Client: The target is a PqqD family protein from Coriobacteriales: MSTSTIHTMNSPAPRREVPMKIAKGFVRRAVGDSYMVVPVGMRTQDIPGVIALSETGDFIWRKLENGATEEELVDALLVEYDVDRQRAEAGVRGFVAELADKGWLED

The starting nanobody, numbered sequentially along its chain, is: EVQLVESGGGLVQPGGSLRLSCAASGGLSSINIVGWFRQAPGKEREFVAAISVRSGATAYADSVKGRFTISADNSKNTAYLQMNSLKPEDTAVYYCAKARNRRGTDWGQGTLVTVSS

The two are predicted to dock like this:
């Protein structure tokens, strides 16, 4: 029947309908044409330095400061940049997964 | 991996000046951003200043703007923090750091600045 096709194509993804937000303790600052994130307060106890962001990384970070779902991040990238959806989805999924792994997203 | 070592701390009177150094053992040009942080006794570590090594662009904490200047000298593989008009509130251990994107607690030893009469 069709059940097996559904299981294969719909492998679990991150909580795409729940907004994700950057954890507390970060301040974003521009340094010329570059972007960095600075740990503040207690966050400096587990981040011994600054975080450098690419242009698109900074774009995603700004959206996550206010909260965004994965779908909202992808849609925002498609409006702002000339990229196809598959590339935007892969980029967002990868970036968000790294943030989650490092503990930089709110629980 | 580039190692950073802080030096240049010392005792200075209020209103005085001091220049801190951040020596990069693997070459300064191989890191994107150098930052300075400081930690006063009983307080949390706080951001002071940063410089983009390639572009020379800078950022400062509000508490030090106009008094501190960060710079980089690739020929010497060293970043500097020039601290002018020092105040007792600037008393702290100063740390330099590079761009990081992982968790950790591997701050360097830092260099102590004491501003006291």
């Amino acid at each position: 029947m069709s059940t097996s096709t559904i299981h294969t194509m719909n492998s679990p993804a991150p909580r795409r309908e729940v907004p994700m937000k950057i954890a507390k303790g970060f301040v974003r600052r521009a340094v010329g044409d570059s972007y960095m994130v600075v740990p503040v307060g207690m966050r400096t106890q587990d981040i011994p330095g600054v975080i450098a962001l690419s242009e698109t990384g900074d774009f995603i970070w700004r959206k996550l400061e206010n909260g965004a779902t994965e779908e909202e991040l992808v849609d925002a990238l498609l409006v702002e940049y000339d990229v196809d959806r598959q590339r935007a989805e892969a980029g967002v999924r990868g970036f968000v997964a790294e943030l989650a792994d490092k503990g930089w997203l709110e629980d | 991996e580039v190692q950073l070592v802080e030096s240049g701390g010392g005792l200075v009177q209020p209103g005085g000046s001091l220049r801190l150094s951040c020596a990069a053992s693997g070459g300064l040009s191989s890191i994107n951003i150098v930052g300075w942080f400081r930690q006063a006794p009983g307080k949390e570590r706080e951001f002071v200043a940063a410089i983009s090594v390639r572009s020379g662009a800078t950022a400062y904490a509000d508490s030090v703007k106009g008094r501190f200047t960060i710079s980089a000298d690739n020929s010497k593989n060293t970043a500097y923090l020039q601290m002018n008009s020092l105040k007792p509130e600037d008393t702290a251990v100063y740390y330099c750091a590079k761009a990081r994107n992982r968790r950790g607690t591997d701050w360097g030893q830092g260099t102590l600045v004491t501003v006291s009469s």

How does it sit?

Consultant: All structures and binding outcomes here are calculated, not observed in experiments. Binder Ile33, Phe37, Phe47 and Ala50 cover a greasy patch formed by target Met36, Val38 and Val50. The CDR3 loop makes backbone hydrogen bonds with target Val50 and reaches target Lys102. Each step applies swaps to the template, the best design so far.

Client: What does A99V+R100W+N101M+R102G do?

Consultant: It is predicted to bind more weakly. Binder Arg100 originally bonds to target Val50, and Asn101 to target Lys102. The rewritten loop has no reliable placement, so the cause is unclear.

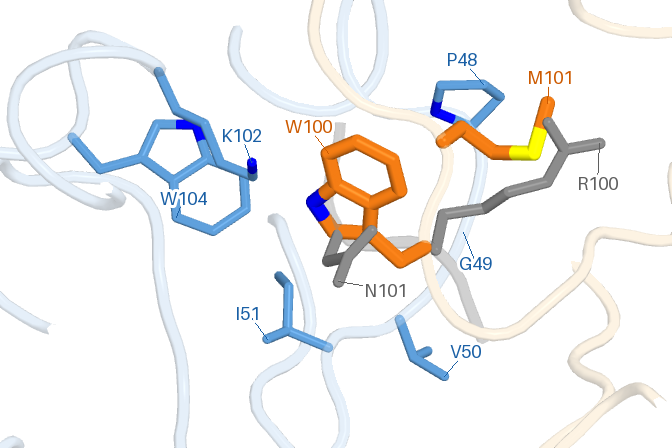
R100W and N101M near target Pro48, Val50 and Lys102, with old side chains gray, new ones orange and target residues blue. These views use one predicted model apiece and draw its polar contacts as dashes; the text follows the consensus of the predictions, so the two can differ.

Client: And I51K+S52F+N101V+R102I?

Consultant: Weaker binding is predicted. In the template, binder Ile51 and Ser52 only graze target Val31, and Arg102 has no stable partner. The variant's position is too uncertain to reveal new contacts.

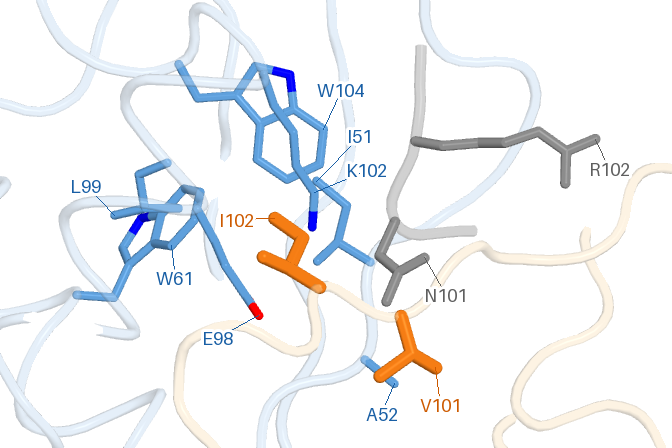
R102I and N101V, overlaid on the earlier pose, near target Leu99 and Lys102.

Client: What about I51V+A97R+D106E?

Consultant: These swaps are predicted to impair binding, with no dependable pose. Binder Ala97 lies beside target Pro48 and Gly49, where a long, charged arginine might not fit, but that is conjecture.

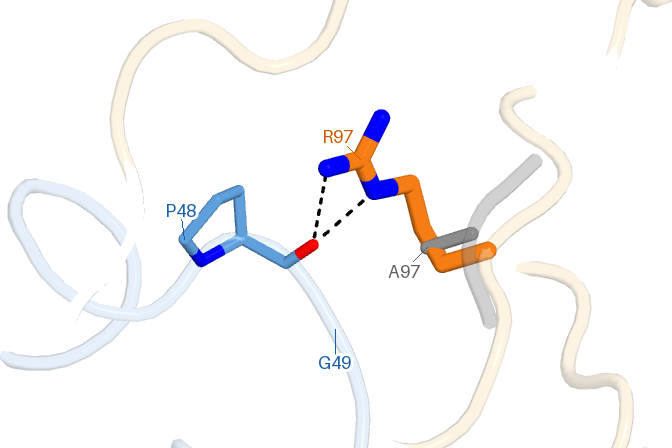
A97R beside target Pro48 and Gly49.

Client: How does A59P+R102Q fare?

Consultant: The pair is predicted to bind more weakly, and its placement is uncertain. Binder Ala59 skims the target strand from Arg29 to Val31. Proline could distort the binder's backbone there, though its effect isn't isolated.

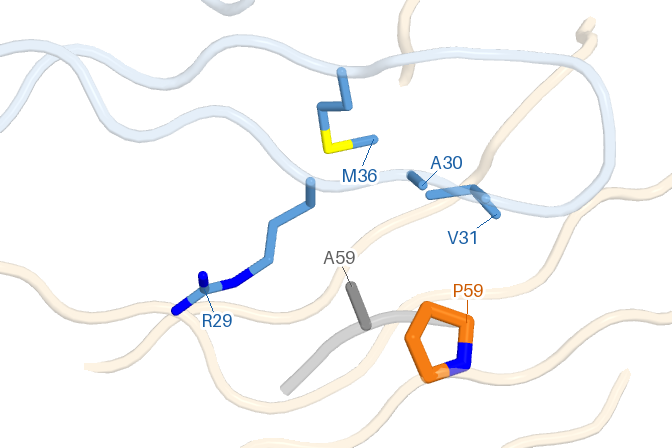
A59P beside target Arg29, Val31 and Met36.

Client: And N101D+G104F?

Consultant: Predicted binding is essentially unchanged, so the template stays. The pose shifts, and binder Phe104 rests against target Pro48, Gly49, Val50 and Lys102. The original backbone bonds from binder 101 and 104 disappear, perhaps cancelling that gain.

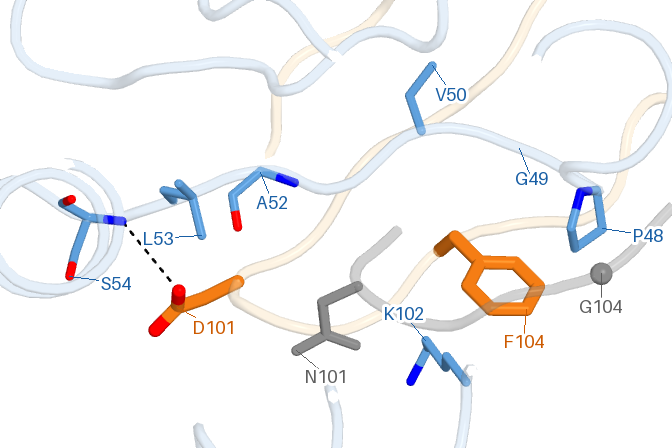
G104F and N101D near target Val50, Ala52 and Lys102, with the old binder overlaid on the new pose.

Client: What happens with S52W+A59F+N101E+R103I?

Consultant: The set is predicted to impair binding. Two small binder residues near target Val31 become bulky aromatics, and binder Arg103, which leans on target Lys102, is replaced. Crowding is possible, but there is no trustworthy pose to check.

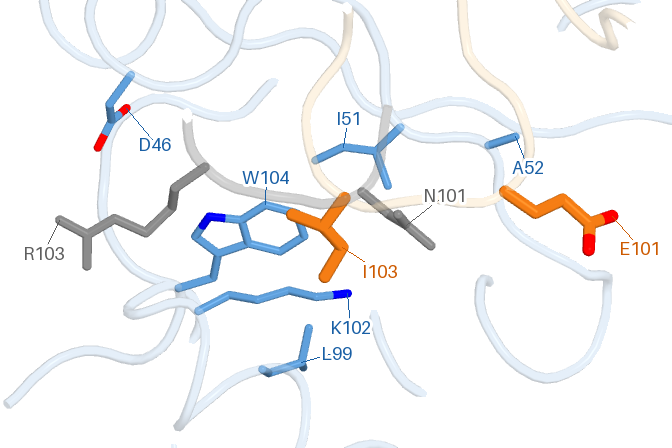
R103I and N101E, overlaid on the earlier pose, near target Asp46 and Lys102.

Client: And A99H+R103D+D106W?

Consultant: This variant is predicted to bind more weakly and cannot be placed reliably. Binder Ala99 sits near target Val50 and Ala52, and Asp106 near target Pro48. Both become large rings, which may need more room.

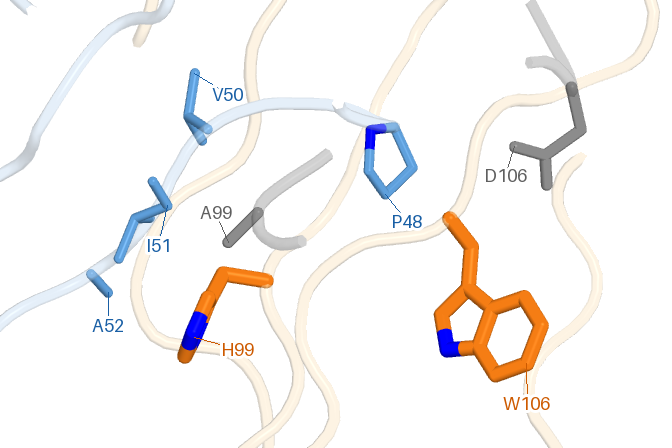
A99H and D106W near target Pro48, Val50 and Ala52.

Client: What does S52Q+R100E+R103E give?

Consultant: It is predicted to bind more tightly and becomes the template. Where serine hardly made contact, binder Gln52 lies against target Val31 and hydrogen-bonds to target Asp33 and Ser34, plausibly thanks to its longer reach.

The pose shifts too. Binder 100 moves its backbone bond from target Val50 to Ala52, binder Glu103 gives up arginine's contact with target Lys102, and binder Arg54 forms a salt bridge with target Asp33. No swap can take sole credit.

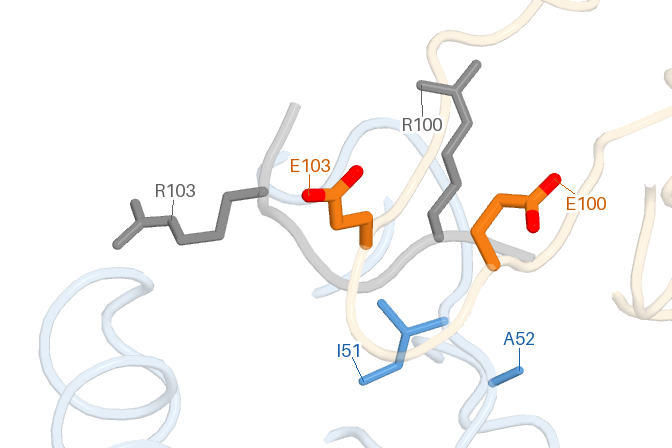
R100E and R103E near target Ile51 and Ala52, with the old binder overlaid on the new pose.

Client: From there, Q52H+R102E?

Consultant: Binding is predicted to be weaker. Binder His52 keeps the bond to target Ser34, but both it and Arg54 lose their links to target Asp33. In the template, binder Arg102 forms a salt bridge with target Glu98; glutamate puts two negative charges together instead. Either change could hurt.

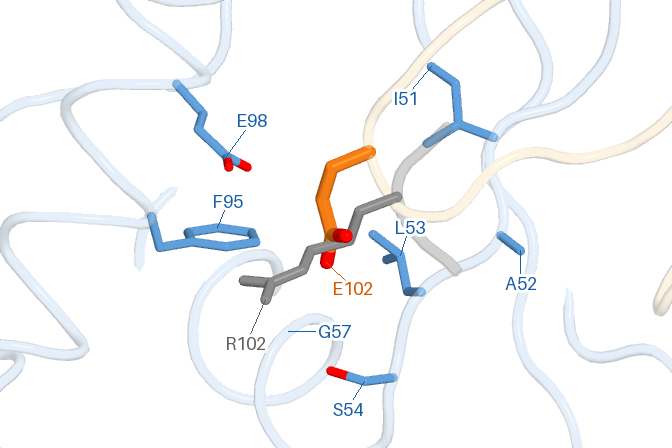
R102E near target Phe95 and Glu98.

Client: How about I33V+I51L+T105V+D106S?

Consultant: That is predicted to impair binding. Binder Ile33 nestles against target Val31 and Met36, whereas the shorter valine loses the first and only brushes the second. The other swapped positions stay peripheral, though binder Arg102 also leaves target Ala52 and Phe95.

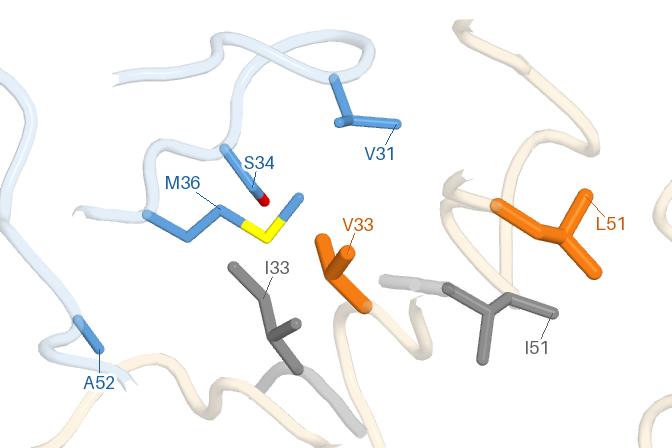
I33V and I51L near target Val31 and Met36.

Client: And I33G+A50S?

Consultant: The pair is predicted to bind much more weakly, with no credible pose. Both original binder residues touch target Val31 and Met36. Deleting one side chain and making the other polar probably leaves that greasy surface poorly covered.

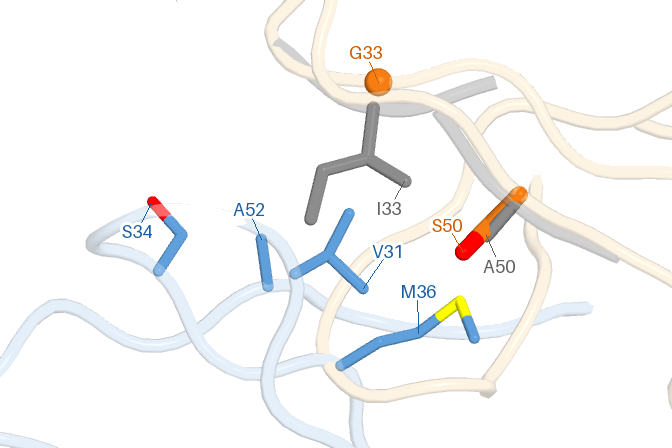
I33G and A50S, overlaid on the earlier pose, near target Val31 and Met36.

Client: What about N32T+E103T?

Consultant: Predicted binding stays about the same, and the template is kept. Binder Thr32 settles closer against target Ala52, while binder 103 only skims target Val50 and Ile51 with either side chain.

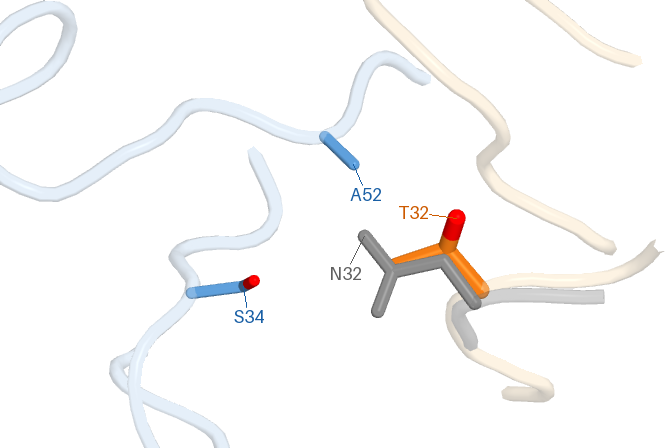
N32T near target Ser34 and Ala52.

Client: And R102L+G104P?

Consultant: This is predicted to bind much more tightly and becomes the template. Binder Leu102 gives up the salt bridge but nestles among target Phe95, Glu98, Lys102 and Trp104, whose rings and hydrocarbon stems suit a nonpolar partner. Binder Pro104 meets target Ile47, Gly49 and Ile51, where glycine made little contact, and may stiffen the loop.

Binder Asn101 takes over the backbone bond to target Ala52. Binder Glu103 now forms a salt bridge with target Lys102, despite sitting near target Glu98. The two swaps' shares cannot be separated.

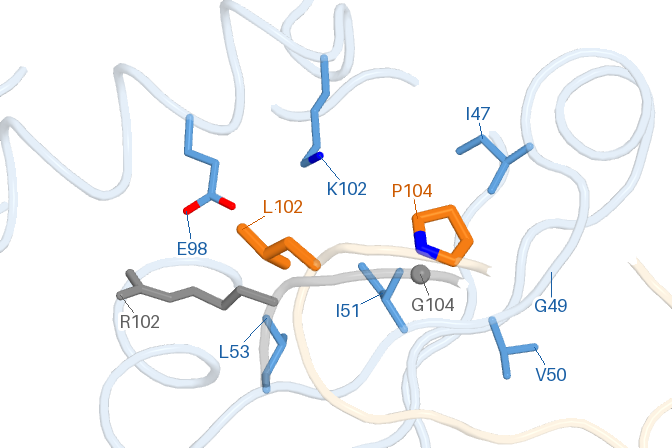
R102L and G104P near target Ile47, Ile51, Glu98 and Lys102.

Client: What does N32D+S55T+A57N+N101G do?

Consultant: It is predicted to improve binding, and all four swaps carry forward. Binder Asp32 turns a glancing contact with target Ser34 into a hydrogen bond. Binder Asn57 closes onto target Gly32, with Thr55 just reaching that loop. Binder Gly101 keeps the bond to target Ala52, which needs only backbone atoms.

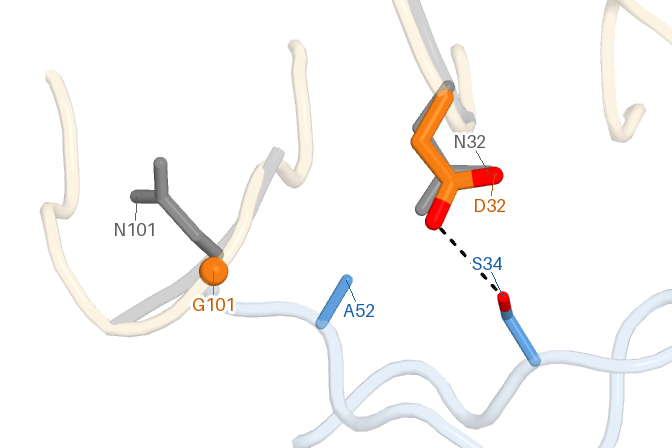
N101G and N32D near target Ser34 and Ala52.

Client: And D32G+I33T+A50S+I51L?

Consultant: Much weaker binding is predicted, and the placement becomes unreliable. The swaps remove the binder aspartate that bonds to target Ser34 and make both binder 33 and 50 polar, which probably suits target Val31 and Met36 badly.

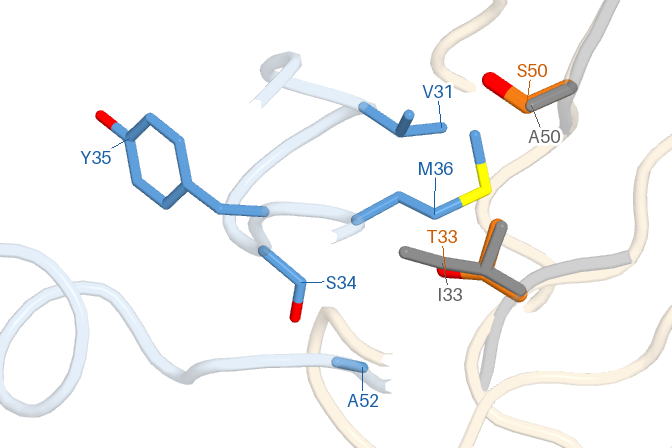
I33T and A50S, overlaid on the earlier pose, near target Val31 and Met36.

Client: How does I33L+E103W fare?

Consultant: It is predicted to impair binding greatly. Binder Leu33 keeps target Val31 and Met36 and adds Ser34 and Ala52, but binder Asp32 loses its hydrogen bond. Binder Trp103 forfeits the salt bridge with target Lys102 and makes only faint contacts. Those lost polar links may outweigh the added packing.

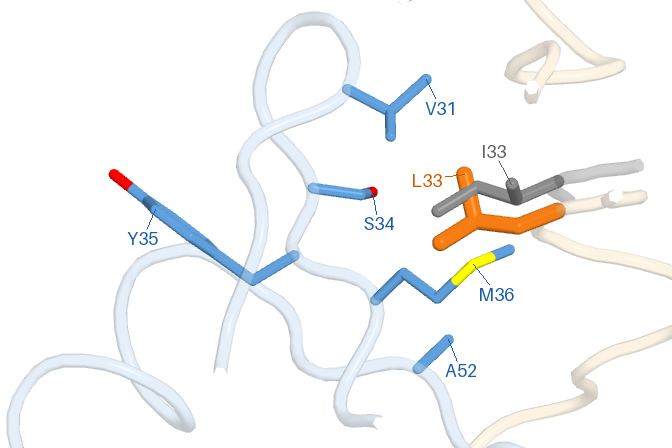
I33L near target Val31, Ser34, Met36 and Ala52.

Client: Which design comes out best overall?

Consultant: The one combining S52Q+R100E+R103E, R102L+G104P and N32D+S55T+A57N+N101G. It is predicted to bind much more tightly than the start, with a confidently modelled interface: EVQLVESGGGLVQPGGSLRLSCAASGGLSSIDIVGWFRQAPGKEREFVAAIQVRTGNTAYADSVKGRFTISADNSKNTAYLQMNSLKPEDTAVYYCAKAEGLEPTDWGQGTLVTVSS

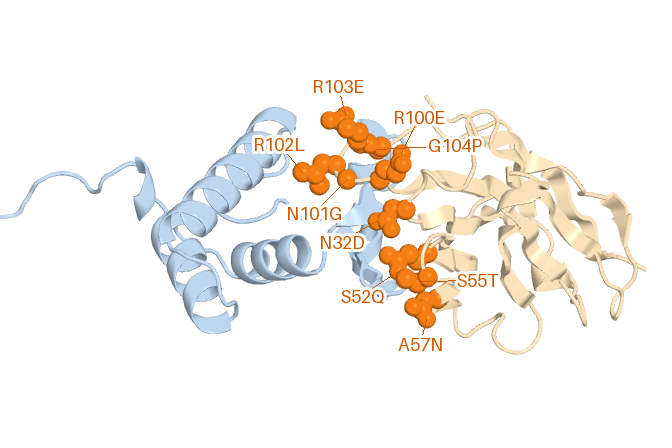
The final complex, target pale blue and binder pale orange, with side chains that differ from the start as orange spheres.

Client: So what does this target want from a binder?

Consultant: The predictions favor nonpolar cover over target Val31, Met36 and Val50, supplied by binder Ile33, Phe37, Phe47, Ala50 and Ala99. At target Asp33 and Ser34 they favor polar partners: binder Asp32, Gln52 and Arg54. In CDR3 they favor a backbone bond from 101 to target Ala52, leucine at 102 against target Phe95 and Trp104, glutamate at 103 beside target Lys102, and proline at 104 against target Ile47 and Ile51.

Swaps always come in groups, so the warnings are inferences. The predictions argue against replacing binder Ile33, making 50 polar, enlarging 99, putting an acid at 102 beside target Glu98, or trading the salt bridge at 103 for bulk.